The target was cofilin from Sordariomycetes.

Target sequence: MSSYSGVKIAPEVIEEFTKLKLKKAYKYIILKLSDDLKEVVVETTSSSEDWEEFRNKLLEAKFKTPTGHTKSPRYAIYDLHYETPEGPRTRIIFIAWSPDDAGIKAKMTYASSKDAAKRCLNGVHVEVQANDNDDLEFKTFCDKATRSN

Starting minibinder sequence: SREEKRREKLERVYEELYRVVMSIDDDMDEEELRKAYKKFKRYEKRLVKIAEEEGIDEEELLRKIKKYGEIMEEGLREMEEKRASQ

Co-folded model of the target and the binder:
């Protein structure tokens, strides 16, 4: 049941995703939960093809706490271009970034909201779970994103 | 309908489990997290039982719930390790 999580999806999420999917406006979109944890919102859109720029944004993501900030999960959408023996291919990848050293509350709230966020993104068929710095190395990511063929 | 009534029962138990999940806070000590985890496991067992008895196919829901349990277990292990190393 889609209502189990209770999180809402900001209209801009669908709008920006549609631009990425149909107009190739962005290479990636980073999504986060609002500060009150009730809504999925767009944090960043970018047309940059620099993987290290994208990777660093995920690694630097913060989760607000009463005393400051801790490391945080994020969701991301990445328009991956890659080579196969049959030629170049593209896939739109949903990335669930949940760093192992994020706090329990952050990991729980992003885990509970993931299905709602992913369900509203028609045309994403591949999910990649990433939990540490090695999972965000480009080769490792590509292997996970293209493994099922 | 009977199908609607079965799904409503599942949803009610899930809401209670979700309430436990959302009560987790990073300032909980080991005892507090362990109590929340025990409460979570009770609701998890009820959900699995309802899904099995009613023939409800909620594989995605049950996988999500399993992930919640893994996060709490990891947190408890980390607290235990820190306590033992002091």
């Amino acid at each position: 049941m889609s209502s189990y999580s209770g999180v809402k999806i900001a209209p801009e999420v669908i709008e920006e995703f549609t631009k990425l999917k149909l107009k190739k406006a962005y290479k990636y979109i980073i999504l986060k939960l609002s500060d009150d944890l009730k809504e999925v919102v767009v944090e960043t859109t970018s047309s940059s093809e620099d993987w290290e720029e994208f990777r660093n944004k995920l690694l630097e993501a913060k989760f607000k706490t009463p005393t400051g900030h801790t490391k945080s999960p994020r969701y991301a959408i990445y328009d991956l271009h890659y080579e196969t023996p049959e030629g170049p291919r593209t896939r739109i990848i949903f990335i669930a970034w949940s760093p192992d050293d994020a706090g329990i509350k952050a990991k729980m709230t992003y885990a509970s909201s993931k299905d709602a966020a992913k369900r509203c993104l028609n045309g994403v068929h591949v999910e990649v779970q990433a939990n540490d710095n090695d999972d965000l190395e480009f080769k490792t990511f590509c292997d996970k994103a293209t493994r099922s063929n | 309908s009977r199908e609607e009534k079965r799904r409503e029962k599942l949803e009610r138990v899930y809401e209670e489990l979700y309430r436990v999940v959302m009560s987790i806070d990073d300032d909980m000590d080991e005892e507090e997290l362990r109590k929340a985890y025990k409460k979570f496991k009770r609701y998890e067992k009820r959900l699995v039982k309802i899904a099995e008895e009613e023939g409800i196919d909620e594989e995605e829901l049950l996988r999500k719930i399993k992930k919640y349990g893994e996060i709490m277990e990891e947190g408890l292990r980390e607290m235990e390790e820190k306590r033992a190393s002091q």

All structures and outcomes here were predicted by a model, and none was confirmed by experiment.

The first candidate changed the binder's arginine 7 to phenylalanine, tyrosine 14 to leucine and tyrosine 18 to serine, all in helix 1. Arg7 had hydrogen-bonded to target Tyr4, Tyr14 had rested against it, and Tyr18 had grazed target Ser5 and Ser112. Predicted binding fell sharply, so the starting design remained the incumbent. No reliable pose emerged, perhaps because two aromatic rings were lost together.

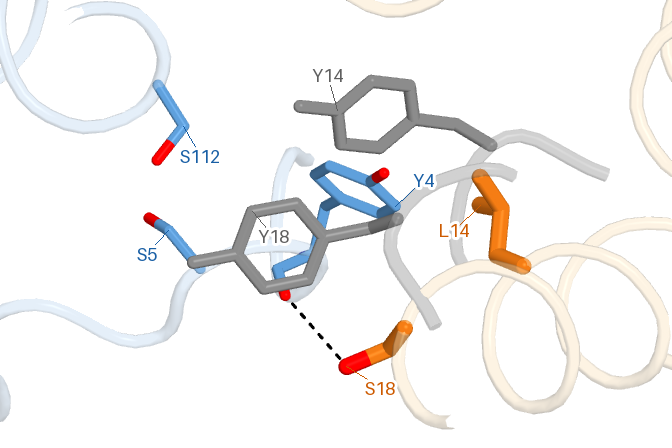
Tyrosine 18 to serine and tyrosine 14 to leucine (old side chains gray, new orange), beside target Tyr4, Ser5 and Ser112 (blue). In every panel, a dashed line is a polar contact in that particular model; the text goes by what most predictions agree on, which may be fewer bonds.

In helix 3, lysine 67 to phenylalanine was paired with isoleucine 71 to glutamate. The lysine had brushed target Ala111, while the isoleucine had lain against target Lys107 and Met108. By the model, this candidate was far less likely to bind. It could not be placed with confidence, plausibly because burying a carboxylate against nonpolar atoms is costly.

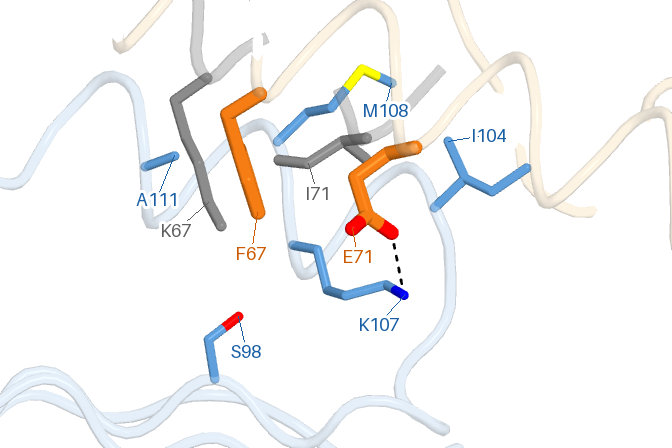
Isoleucine 71 to glutamate and lysine 67 to phenylalanine, near target Lys107, Met108 and Ala111.

Next came tyrosine 14 to phenylalanine, against target Tyr4, and tyrosine 18 to histidine, at the edge of target Ser5 and Ser112. The pair was predicted to boost binding and became the incumbent. Phe14 kept its packing, suggesting that the hydroxyl was dispensable, and His18 made only light contact. Elsewhere, binder Met22 shifted from target Thr109 to Met108, binder Leu33 reached target Ile104, and binder Lys64 hydrogen-bonded to the backbone of target Ser112.

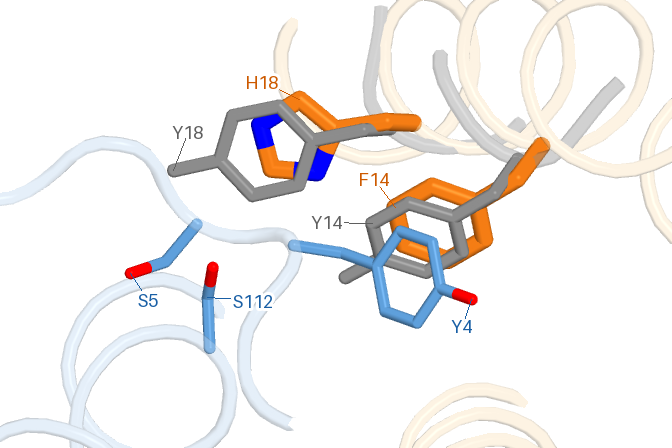
Tyrosine 18 to histidine and tyrosine 14 to phenylalanine, beside target Tyr4, Ser5 and Ser112.

Leucine 10 to methionine accompanied tyrosine 68 to isoleucine. Leu10 had skimmed target Tyr4, whereas Tyr68, in helix 3, had covered target Met108, Ala111 and Ser112 and hydrogen-bonded to that serine. The model rated binding much less likely and found no dependable pose. A short, branched side chain may have been unable to span the ring's patch.

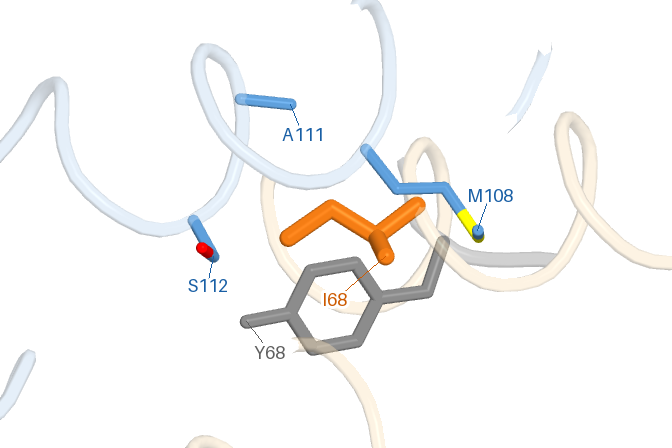
Tyrosine 68 to isoleucine, facing target Met108, Ala111 and Ser112.

Another candidate changed glutamate 60 to lysine and isoleucine 71 to tyrosine in helix 3. Glu60 had formed a salt bridge with target Arg119 while touching the like-charged Asp115, and Ile71 had contacted target Ile104, Lys107 and Met108. Modelled binding was greatly diminished. With no trustworthy pose, repulsion from the arginine and crowding by the tyrosine both remained possible causes.

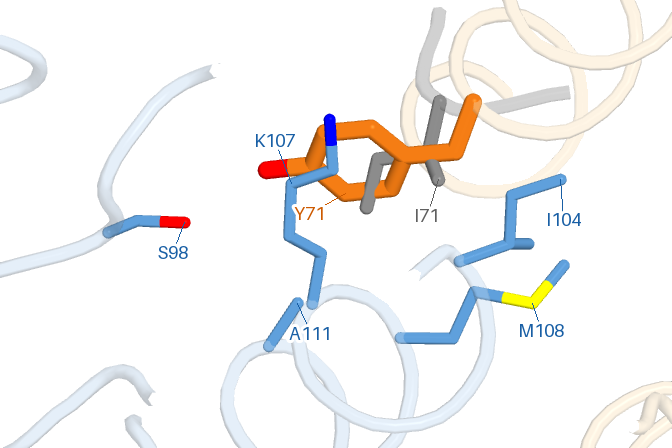
Isoleucine 71 to tyrosine, near target Ile104, Lys107 and Met108.

Three substitutions came together: glutamate 58 to aspartate, leucine 61 to isoleucine and lysine 64 to arginine. Loop residue Glu58 had hydrogen-bonded to the backbone of target Met1; in helix 3, Leu61 had met target Tyr4 and Lys64 the backbone of target Ser112. The candidate was far less likely to bind, by the model. The pose shifted, Asp58 and Ile61 made no lasting contact, and Arg64 only grazed target Tyr4 and Ser5. Since charges were conserved, side-chain reach and shape probably mattered.

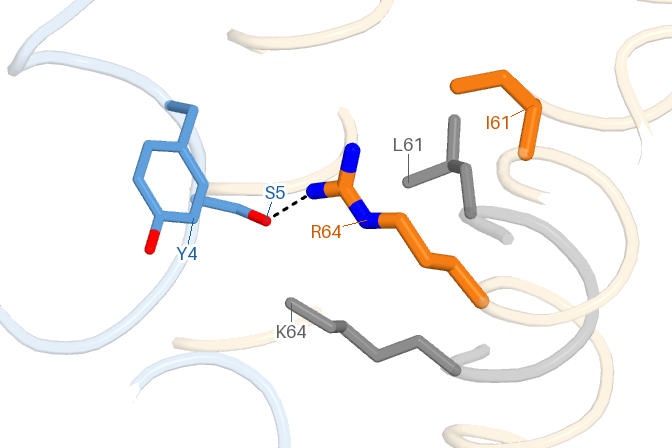
Lysine 64 to arginine and leucine 61 to isoleucine near target Tyr4 and Ser5, with the old binder overlaid on the new pose.

Leucine 10 to tyrosine, glutamate 58 to aspartate and tyrosine 68 to methionine altered residues that had touched target Tyr4, Met1 and the Met108–Ala111–Ser112 patch, respectively. Together they were predicted to diminish binding. In a shifted pose, Tyr10 and Asp58 held no stable contacts, and Met68 reached only target Met108, again suggesting that this patch preferred a ring.

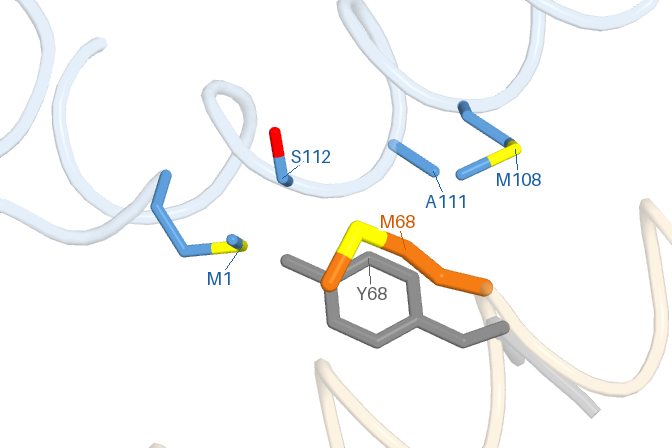
Tyrosine 68 to methionine, with target Met108, Ala111 and Ser112.

Leucine 33 to isoleucine, in helix 2, was tried with glutamate 78 to phenylalanine, in helix 3. The leucine had leaned on target Ile104, and the glutamate had just reached target Asp100. Predicted binding dropped steeply. No credible pose was available to show which substitution was responsible.

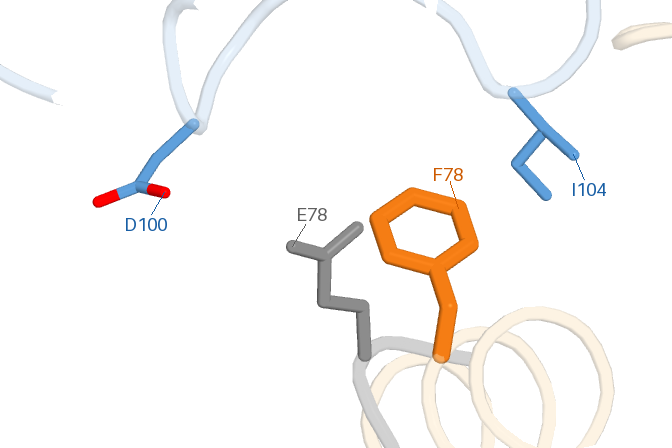
Glutamate 78 to phenylalanine, near target Asp100 and Ile104.

The next candidate combined aspartate 26 to glutamate, glutamate 60 to glutamine and glutamate 74 to arginine. Loop residue Asp26 had touched target Gly103 and hydrogen-bonded to the Ile104 backbone, while Glu60 and Glu74 had formed salt bridges with target Arg119 and Lys107. The model judged it less likely to bind. Glu26 added a hydrogen bond to the backbone of target Lys105 and Arg74 paired with target Asp100, but Gln60 disengaged. Losing that bridge, or placing arginine near target Lys107, may have outweighed the gains.

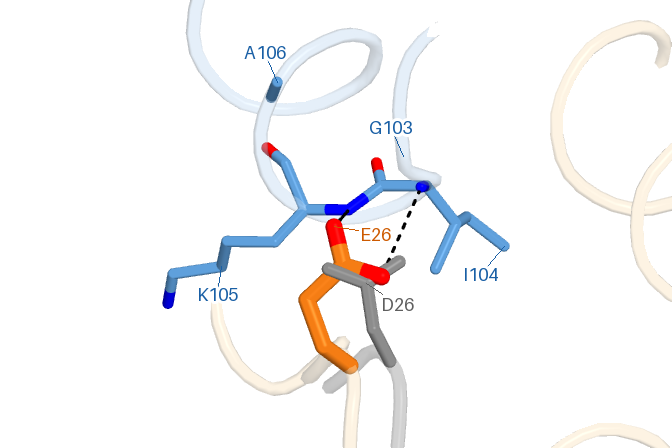
Aspartate 26 to glutamate, beside target Gly103, Ile104 and Lys105.

Lysine 64 to glutamine, alone, replaced a hydrogen-bond donor to the backbone of target Ser112. It was predicted to diminish binding. Gln64 bonded to the backbone of target Ala111 instead, and binder Met22 lost its packing against target Met108, so the interface may have seated less well.

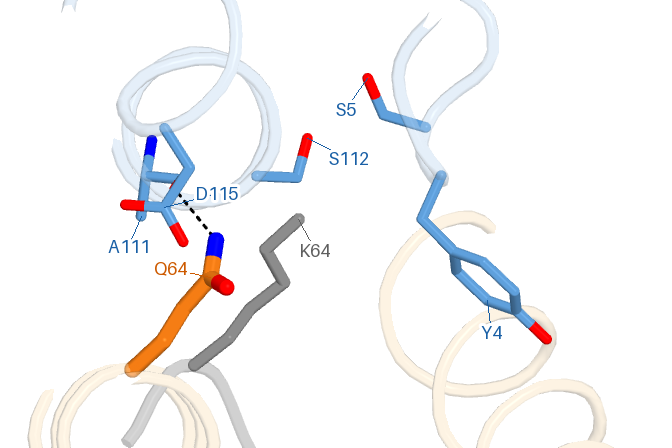
Lysine 64 to glutamine, near target Ala111, Ser112 and Asp115.

Valine 21 to alanine trimmed a helix 1 side chain that lay against target Met108. This candidate was more likely to bind, by the model, and became the incumbent. Ala21 kept the contact, binder His18 and Lys64 settled against target Ser5 and Ser112, and binder Asp25 formed a salt bridge with target Lys105. The smaller residue probably allowed a closer approach.

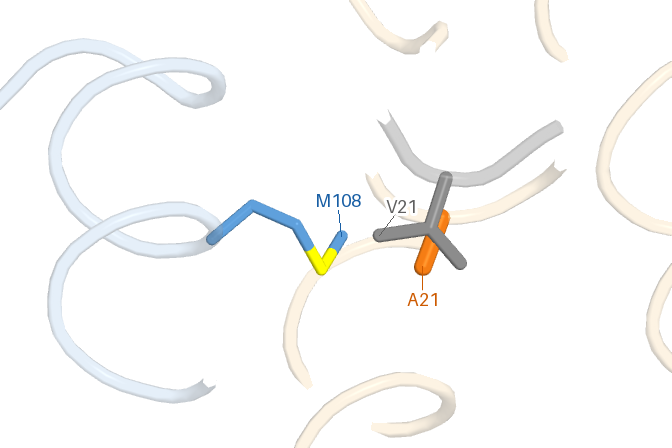
Valine 21 to alanine, facing target Met108.

Methionine 22 to glutamine changed the neighbouring residue, which had pressed against target Met108 and Ser112. A large loss of binding was predicted. Gln22 merely skimmed the target, and binder Asp25 lost its salt bridge. New polar contacts elsewhere apparently could not replace methionine's nonpolar packing.

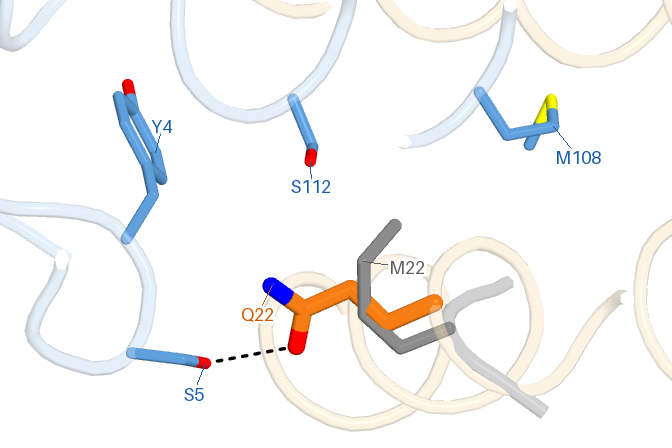
Methionine 22 to glutamine, near target Ser5, Met108 and Ser112.

Methionine 22 to asparagine was then joined by aspartate 25 to serine, replacing both that packing residue and the loop's partner for target Lys105. The model made binding far less likely and gave no secure pose. A polar amide at position 22 again seemed unsuitable, although removing the salt bridge may have contributed.

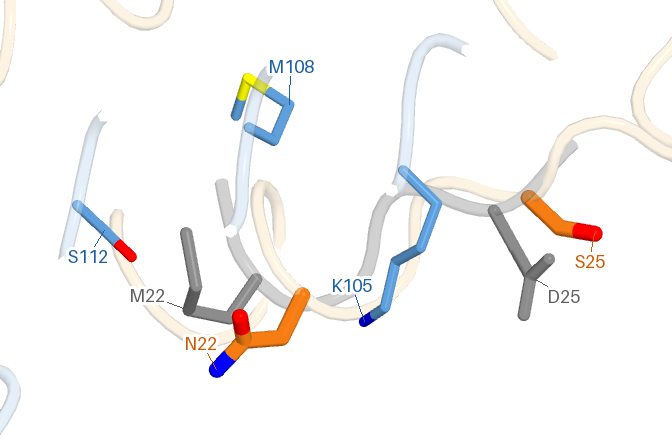
Methionine 22 to asparagine and aspartate 25 to serine, with target Lys105, Met108 and Ser112.

Glutamate 74 to lysine reversed a helix 3 charge that had paired with target Lys107 but sat near target Asp100. Predicted binding was essentially unchanged, and the incumbent stayed. Lys74 rested against the aspartate; between oppositely charged neighbours, neither sign seemed to hold an advantage.

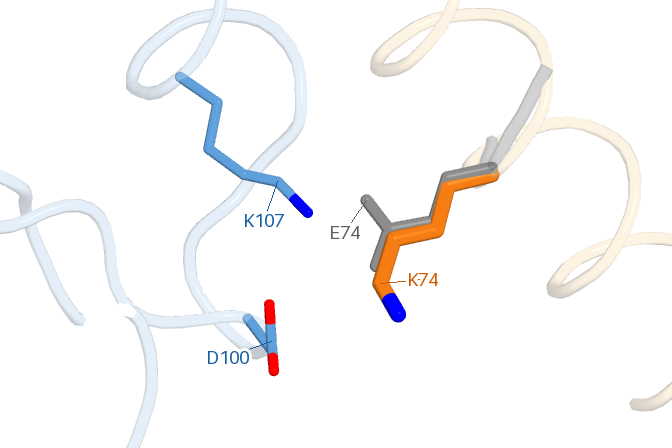
Glutamate 74 to lysine, beside target Asp100 and Lys107.

Helix 3 then received tyrosine 68 to phenylalanine, glycine 75 to threonine and glutamate 78 to glutamine. Tyr68 had covered target Met108, Ala111 and Ser112, while Gly75 and Glu78 had scarcely reached target Ile104 and Asp100. The set was predicted to boost binding and was carried forward. Phe68 covered the same patch, Thr75 packed against target Ile104, and Gln78 stayed peripheral. Binder His18 gained a hydrogen bond to target Ser112, though binder Glu74 lost its salt bridge. Filling the space beside the glycine plausibly helped, but no substitution was tested alone.

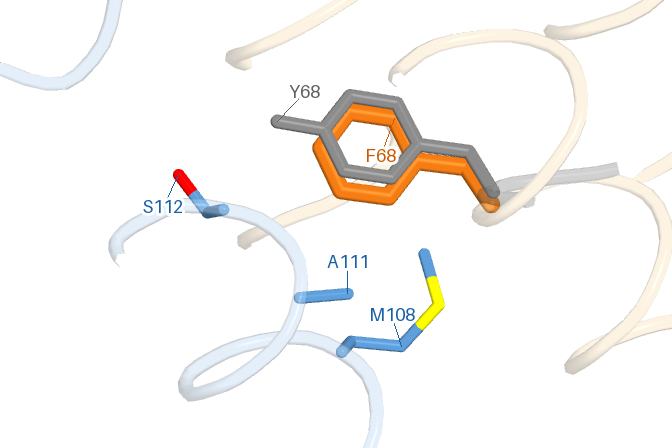
Tyrosine 68 to phenylalanine, facing target Met108, Ala111 and Ser112.

Lysine 35 to arginine, lysine 64 to glutamine and methionine 72 to phenylalanine followed. Lys35, in helix 2, had made no lasting contact; in helix 3, Lys64 had touched and hydrogen-bonded to target Ser112, and Met72 had met target Met108. Modelled binding diminished. Arg35 stayed free and Phe72 kept its partner, while Gln64 retained the bond but lost the packing, a possible source of the decline.

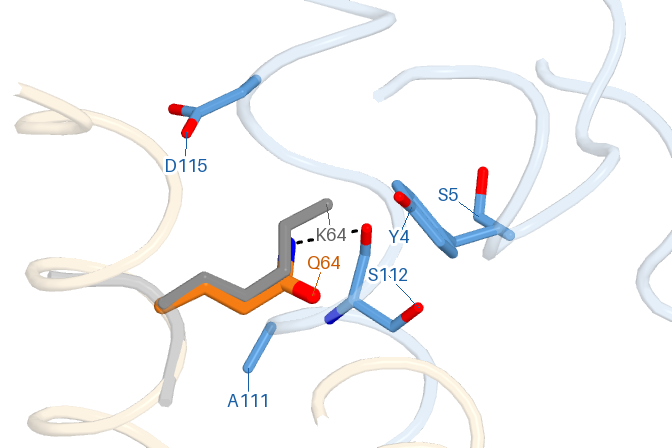
Lysine 64 to glutamine, with target Ala111, Ser112 and Asp115.

Lysine 64 to glutamine, at target Ser112, was also paired with glycine 69 to histidine, at a helix 3 position without a stable target contact. By the model, the candidate was less likely to bind. Gln64 preserved both interactions with the serine and His69 found no partner, but binder Leu61 left target Tyr4. Contacts at the substituted positions did not explain the result.

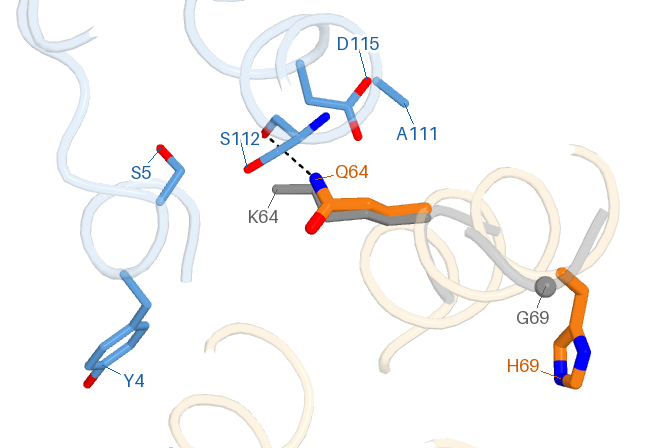
Lysine 64 to glutamine and glycine 69 to histidine, with target Tyr4 and Ser112.

Isoleucine 24 to alanine shortened a loop residue lying on target Ile104, alongside lysine 64 to glutamine at target Ser112. The model found binding about equally likely, and the incumbent was kept. Ala24 maintained its contact, Gln64 hydrogen-bonded to the backbones of target Ala111 and Ser112, and binder Gln78 to that of target Asp100. The alanine may have permitted adjustments that offset the glutamine's earlier cost.

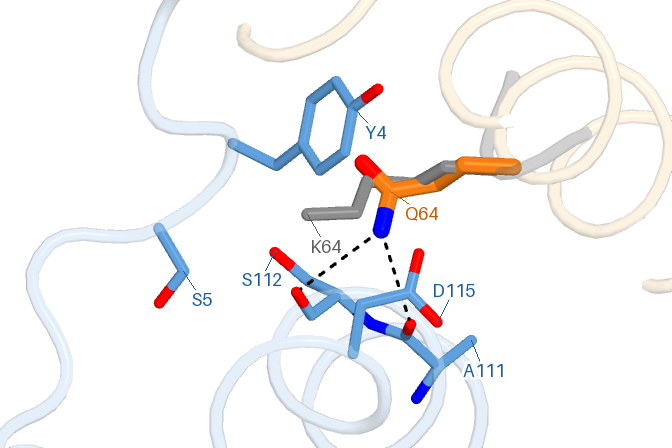
Lysine 64 to glutamine, beside target Ala111 and Ser112.

The best design, far more likely to bind than the start by the model, carried tyrosine 14 to phenylalanine, tyrosine 18 to histidine, valine 21 to alanine, tyrosine 68 to phenylalanine, glycine 75 to threonine and glutamate 78 to glutamine.

Final sequence: SREEKRREKLERVFEELHRVAMSIDDDMDEEELRKAYKKFKRYEKRLVKIAEEEGIDEEELLRKIKKFGEIMEETLRQMEEKRASQ

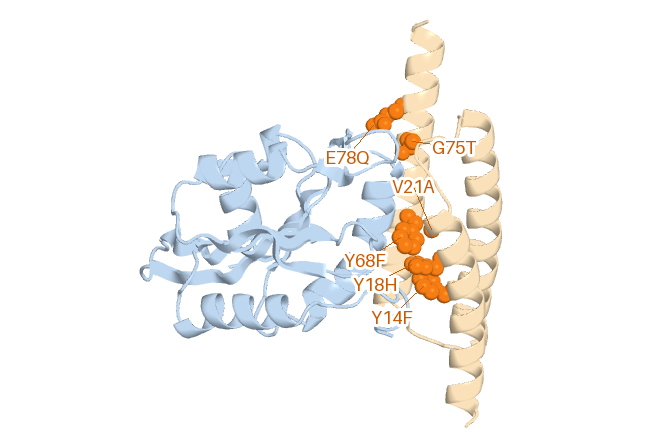
The final complex, with the target pale blue, the binder pale orange and substituted side chains as orange spheres.

The predictions favored a largely nonpolar face against the target helix bearing Ile104, Met108, Ala111 and Ser112. On the binder, that meant methionine at 22, a small residue at 21, an aromatic ring at 68 and isoleucine at 71, supported by Leu33, Met72 and Thr75. Binder Phe14 and Leu61 met target Tyr4, and binder His18 lay by target Ser5 and Ser112. Around this core, the favored designs kept binder Asp26 and Lys64 for hydrogen bonds to the target backbone, and binder Glu60 for target Arg119, while binder position 74 accepted either charge.

The clearest thing to avoid was a polar amide at binder position 22, and replacing Lys64 never improved predicted binding. Nonaromatic residues at 68, charged or bulky ones at 71 and loss of the acid at 60 also appeared unfavorable, though each was tested only alongside other substitutions.